Design review of a nanobody against an Actinotalea SurA N-terminal domain-containing protein

The starting design was a 114-residue nanobody that the model could not place reliably on its target, a SurA N-terminal domain-containing protein from Actinotalea, possibly just one domain of it. All structures and binding effects here were computed, and none was measured.

Target sequence: MRVRTAAAVAAATTTAMLVAGCSTTPGAAAVVEGRTITQSTLDAAQQDLAPIFQGVDARTVLVGLIVAPYFLEAAAENGVAVSEEQAVEVVNQGLAESGQELPELSEGALEVLRFSLASQSLQQLEDAPAIISEVEAEIFEADVTINPRYGELDPETGQITAETLPWLHVGE

Starting nanobody: QVQLVETGGGLVQPGGSLRLSCTASGFIFQLSAMTWYRQAPGKQRELVAVIGAFGSRTNYTDSVRGRFTISRDNTKNMVYLQMNSLKPEDTAVYYCNVDNSDSWGQGTQVTVSS

Numbering is sequential along each chain and follows no antibody scheme. Each candidate was made from the best design so far and compared with it.

By the model's reckoning, the first candidate, G52→S in CDR2, bound about as well as the start. Its placement remained uncertain, and the mutation was not kept.

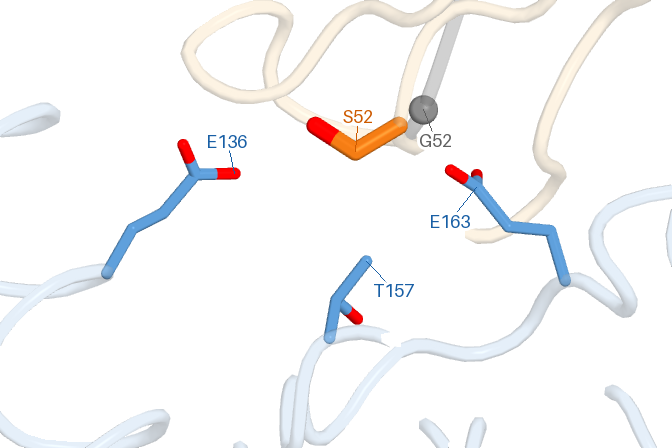
G52→S near target E136, T157 and E163, with the old side chain gray, the new one orange and target residues blue. Dashes in these pictures mark polar contacts in a single prediction; the text goes by what most predictions agree on, which may be fewer bonds.

With F54→N in CDR2, predicted recognition was poorer. A small amide had replaced an aromatic ring, but no reliable pose was available to explain the loss.

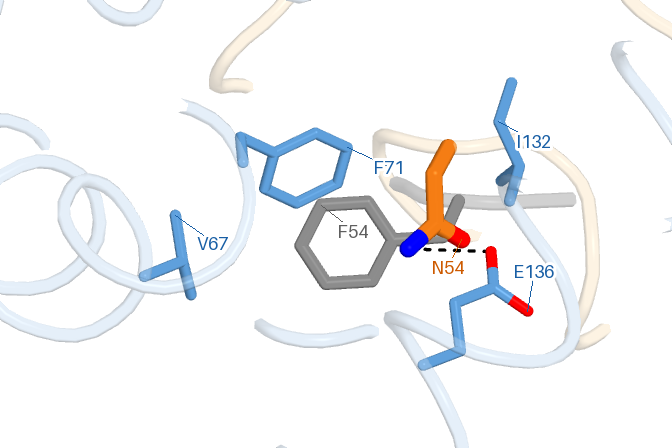
F54→N with target V67, F71, I132 and E136.

I28→T and A33→M altered CDR1 together, and the modelled grip stayed about as it was. The binder still had no settled position, and neither mutation was retained.

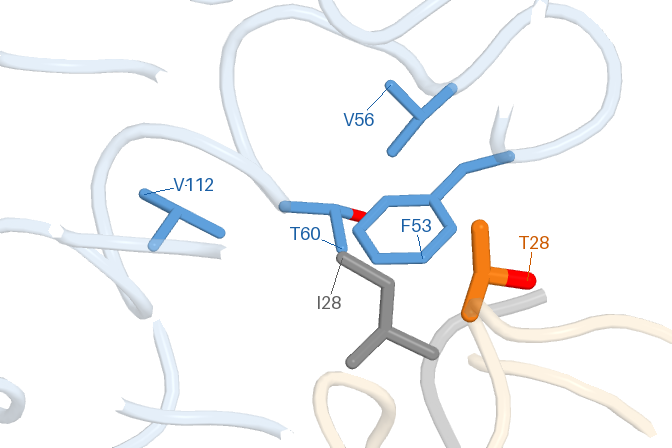
I28→T with target F53, V56, T60 and V112.

With F54→I and R57→G in CDR2, binding was expected to decrease. The pair removed a ring and a positive charge, but no dependable contacts showed which mattered.

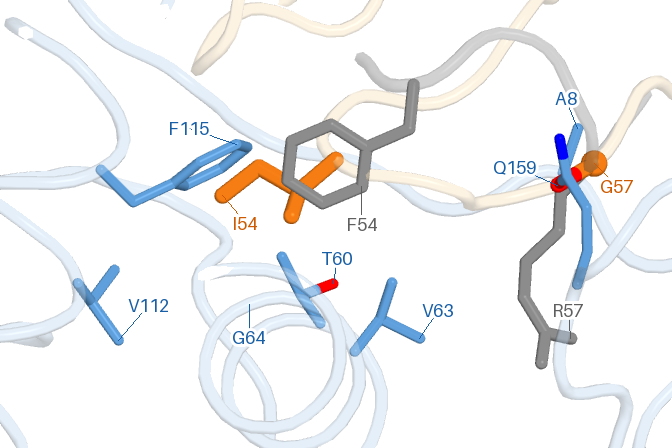
F54→I and R57→G with target T60, V63, V112 and F115, the old binder laid onto the new pose.

R57→G alone also gave a weaker predicted binder. Losing the arginine was therefore costly by itself, although the pose was too uncertain to show why.

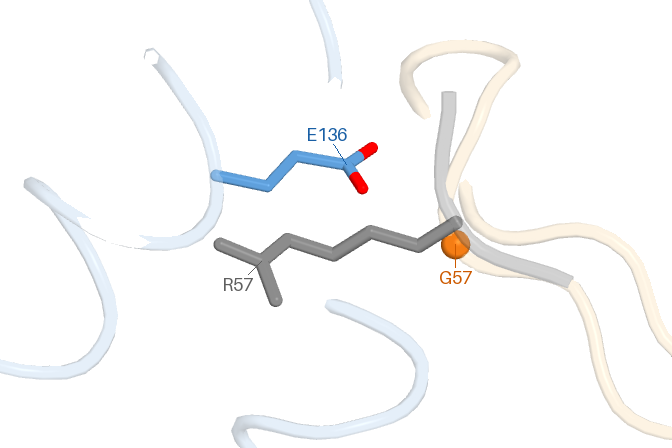
R57→G with target E136, the old binder laid onto the new pose.

For L31→S in CDR1, computed recognition roughly equalled that of the start. This candidate did take a definite position, with the serine hydrogen-bonded to the backbone of target T60 and resting against target V63 and F115. It was not carried forward.

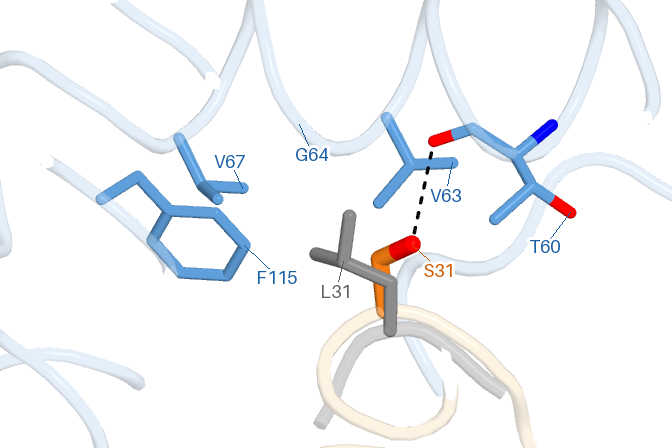
L31→S with target T60, V63 and F115.

CDR2 was altered by G55→E and N59→L, which loosened the predicted grip. Without a trustworthy pose, the added charge and the lost amide could not be assessed.

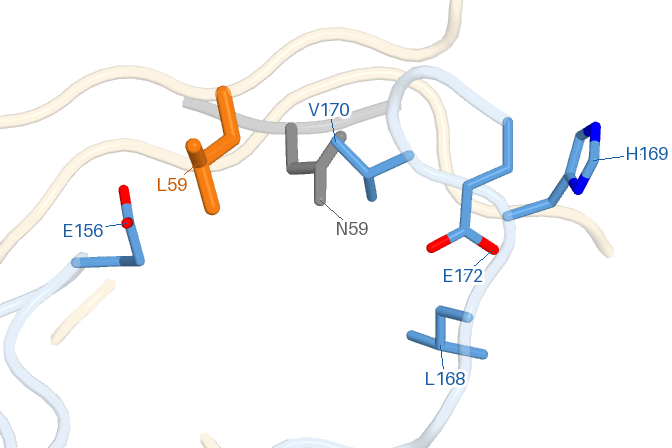
N59→L with target E156, L168, H169 and V170.

With F27→H in CDR1 and G52→V in CDR2, binding was expected to fall. Placement was again unresolved, so contacts offered no explanation.

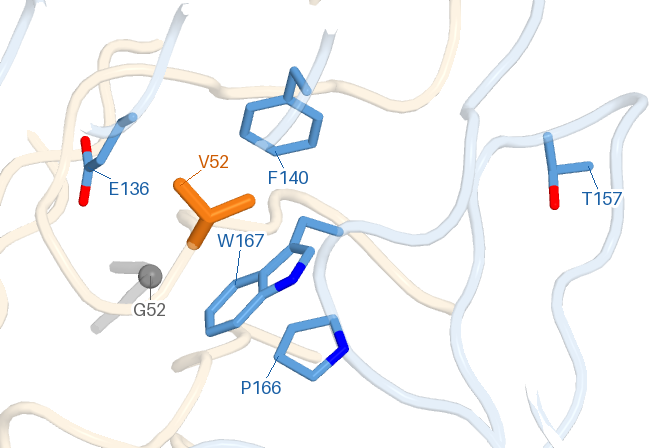
G52→V with target E136, F140, T157 and W167.

By the model's estimate, F27→T was a stronger binder, and it became the best design so far. The nanobody now had a defined pose, with the threonine lightly brushing target F53, G55 and T60. Such light contact hardly explained the gain, though shedding the bulky ring may have let CDR1 settle.

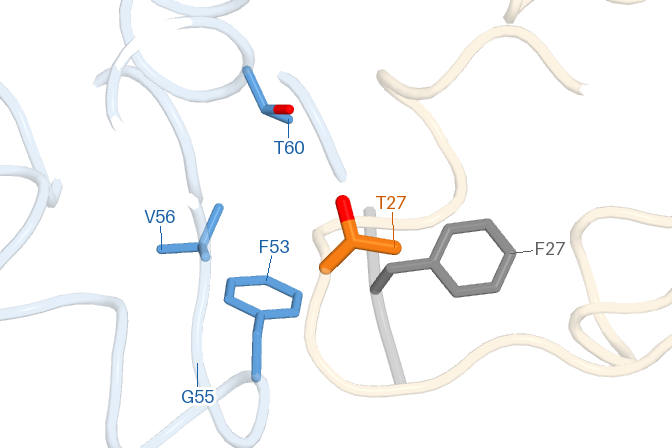
F27→T with target F53, G55, V56 and T60.

With S32→H in CDR1 and D99→H in CDR3, predicted recognition improved greatly, and both mutations were kept. Binder S32 had only grazed target T60 and Q159, whereas H32 lay against target G55 and hydrogen-bonded to its backbone. Binder D99 had skimmed target Q159 and T161, whereas H99 rested on target T157.

Binder V2, G26 and T27 also engaged target Q54, the latter two through hydrogen bonds to its backbone. Binder L31 lost target G64, and binder V50 eased away from target T157. Anchoring the exposed backbone of the target's Q54–G55 loop plausibly drove the gain, but neither histidine could be credited alone.

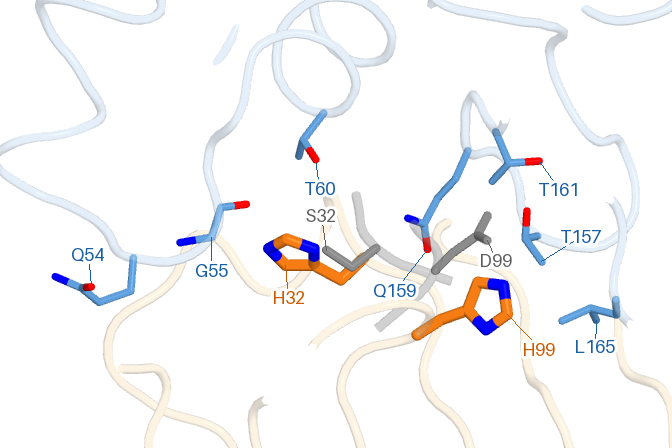
S32→H and D99→H with target Q54, G55, T157 and Q159.

The binder was then altered by G55→D in CDR2, and its modelled grip loosened sharply. Like the glycine, the aspartate made only faint contact with target E136, but binder F54 lost its packing against that glutamate, and binder S56 lost its hydrogen bond to it. Charge repulsion or the loss of glycine's flexibility may have shifted the loop.

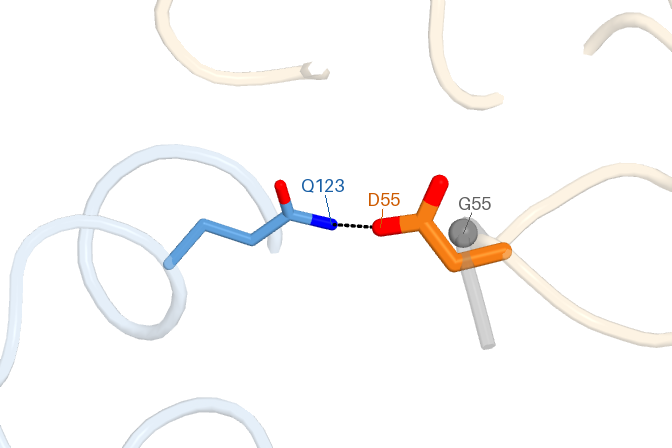
G55→D with target Q123.

With I28→L and F54→Y, binding was expected to decrease greatly. Binder L28 kept the isoleucine's contacts with target F53 and V56 and added target L113. Binder F54 had lain among target V67, F71, F115, E136 and G158, but the tyrosine held only F71 and E136. Its hydroxyl probably suited this largely nonpolar site poorly, although the mutation was not isolated.

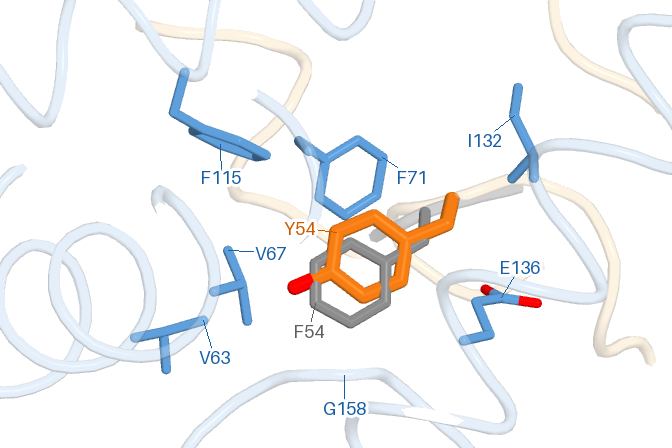
F54→Y with target V67, F71, F115, E136 and G158.

The model judged the candidate with L31→S and R57→S a far weaker binder. Binder L31 had sat against target T60 and F115, which the serine merely skimmed. Binder S57 kept the arginine's hydrogen bond to the backbone of target P155 and added one to that of E156. However, binder V2 and T27 let go of target Q54, and binder Q30 left target Q120. L31→S had been neutral in the starting design, so either its cost depended on context or losing the arginine was mainly responsible.

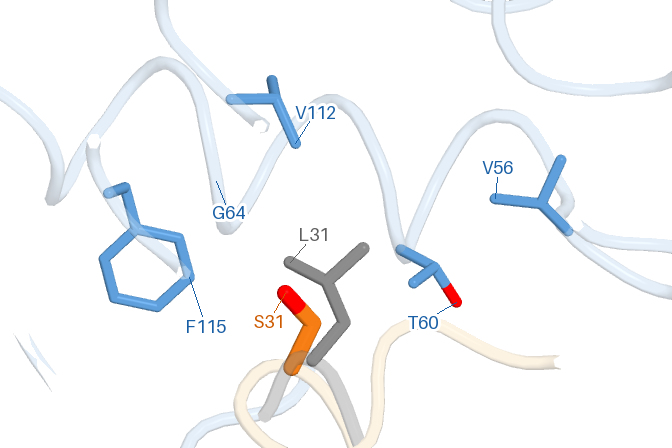
L31→S with target T60, G64 and F115.

With T27→E, computed recognition was much poorer. The threonine's hydrogen bond to the backbone of target Q54 vanished, leaving the glutamate just brushing target F53. Binder Q1, V2 and G26 also lost their contacts with target Q54, while binder Q30 and L31 gained some on the target's helices. The longer, charged side chain apparently could not hold this edge of the interface in place.

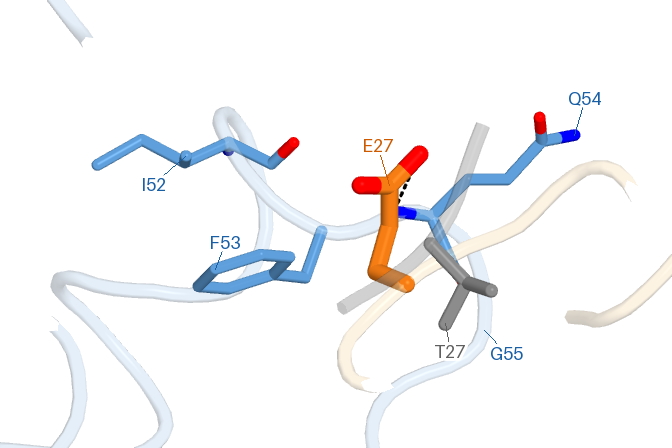
T27→E with target I52, F53, Q54 and G55.

L31→M and F54→Y together loosened the predicted grip considerably. The methionine preserved the leucine's contacts and added target V112, but the tyrosine again lost target V67 and G158. Binder V2, G26 and T27 also released target Q54. Tyrosine was common to two large losses, making it the likelier cause without proving it.

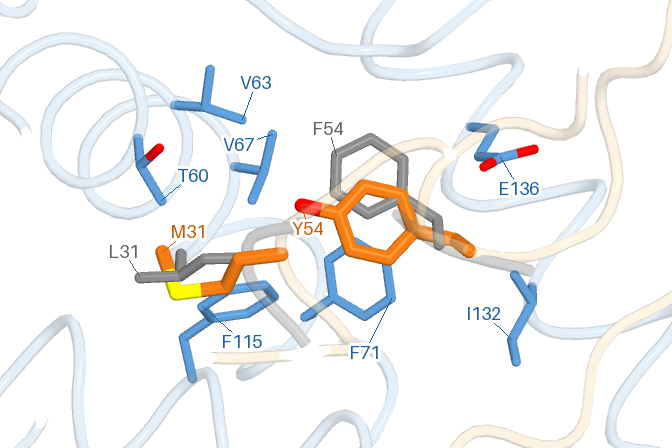
F54→Y and L31→M with target T60, V67, F71, F115 and E136.

With V50→L and A53→L in CDR2, binding was expected to increase, and both were carried forward. Binder L50 pressed against target T157, which the valine had scarcely reached. Binder L53 kept the alanine's backbone-to-backbone hydrogen bond with target T157 and added contact with target G158. Binder F54 exchanged target F115 for I139 and F140. The larger nonpolar side chains probably filled spare room, though their separate contributions were unknown.

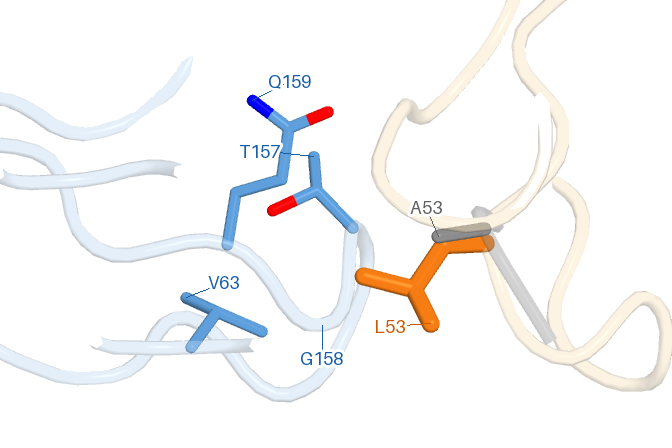
A53→L with target V63, T157, G158 and Q159.

In the model, the candidate with T27→R and G52→S was a much weaker binder. The arginine only grazed target F53, and the hydrogen bonds from binder T27 and G26 to the backbone of target Q54 disappeared. Binder S52 sat closer against target T157 than the glycine had, while binder F54 lost target I139. Since G52→S had earlier been neutral and T27→E had broken the same bonds, the arginine was the more probable cause.

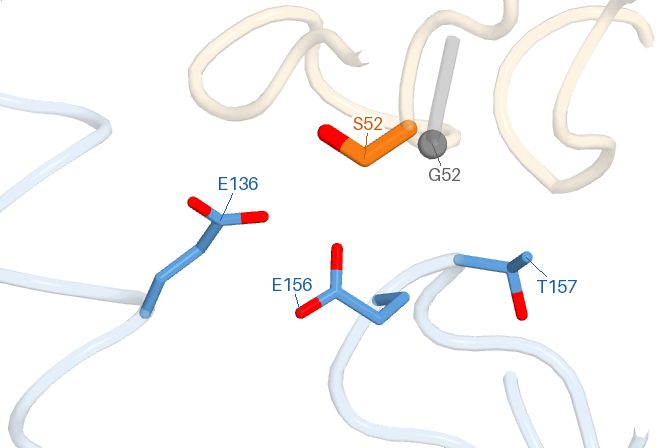
G52→S with target E136, E156 and T157.

The best design overall carried F27→T, S32→H, V50→L, A53→L and D99→H. It had a confidently modelled interface and was predicted to bind far better than the start.

Final nanobody: QVQLVETGGGLVQPGGSLRLSCTASGTIFQLHAMTWYRQAPGKQRELVALIGLFGSRTNYTDSVRGRFTISRDNTKNMVYLQMNSLKPEDTAVYYCNVHNSDSWGQGTQVTVSS

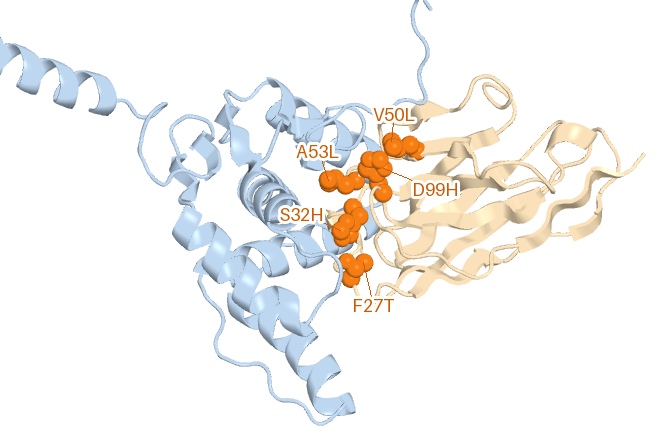
The final complex, with the target pale blue, the binder pale orange and side chains that differ from the start as orange spheres.

The predictions favored a binder that held two target loops and the helical surface between them. At the target's Q54–G55 loop, binder G26, T27 and H32 supplied hydrogen bonds to the backbone, while nonpolar I28 covered target F53 and V56. Position 27 did best with a short, hydroxyl-bearing threonine. Around target T157 and G158, the favored residues were leucines at binder positions 50 and 53 and a histidine at 99, which also reached target L165.

On the helices, the predictions favored leucine at binder position 31 against target T60 and F115, and phenylalanine at 54 against target V67, F71, I139 and F140. Polar partners served the acidic patch nearby: binder R57 formed a salt bridge with target E136, while binder S56 and N59 hydrogen-bonded to target E136 and E156, respectively. The changes to avoid were bulky or charged residues at binder position 27, replacement of F54, an acid in place of G55, and loss of R57, with some of these seen only in paired mutations.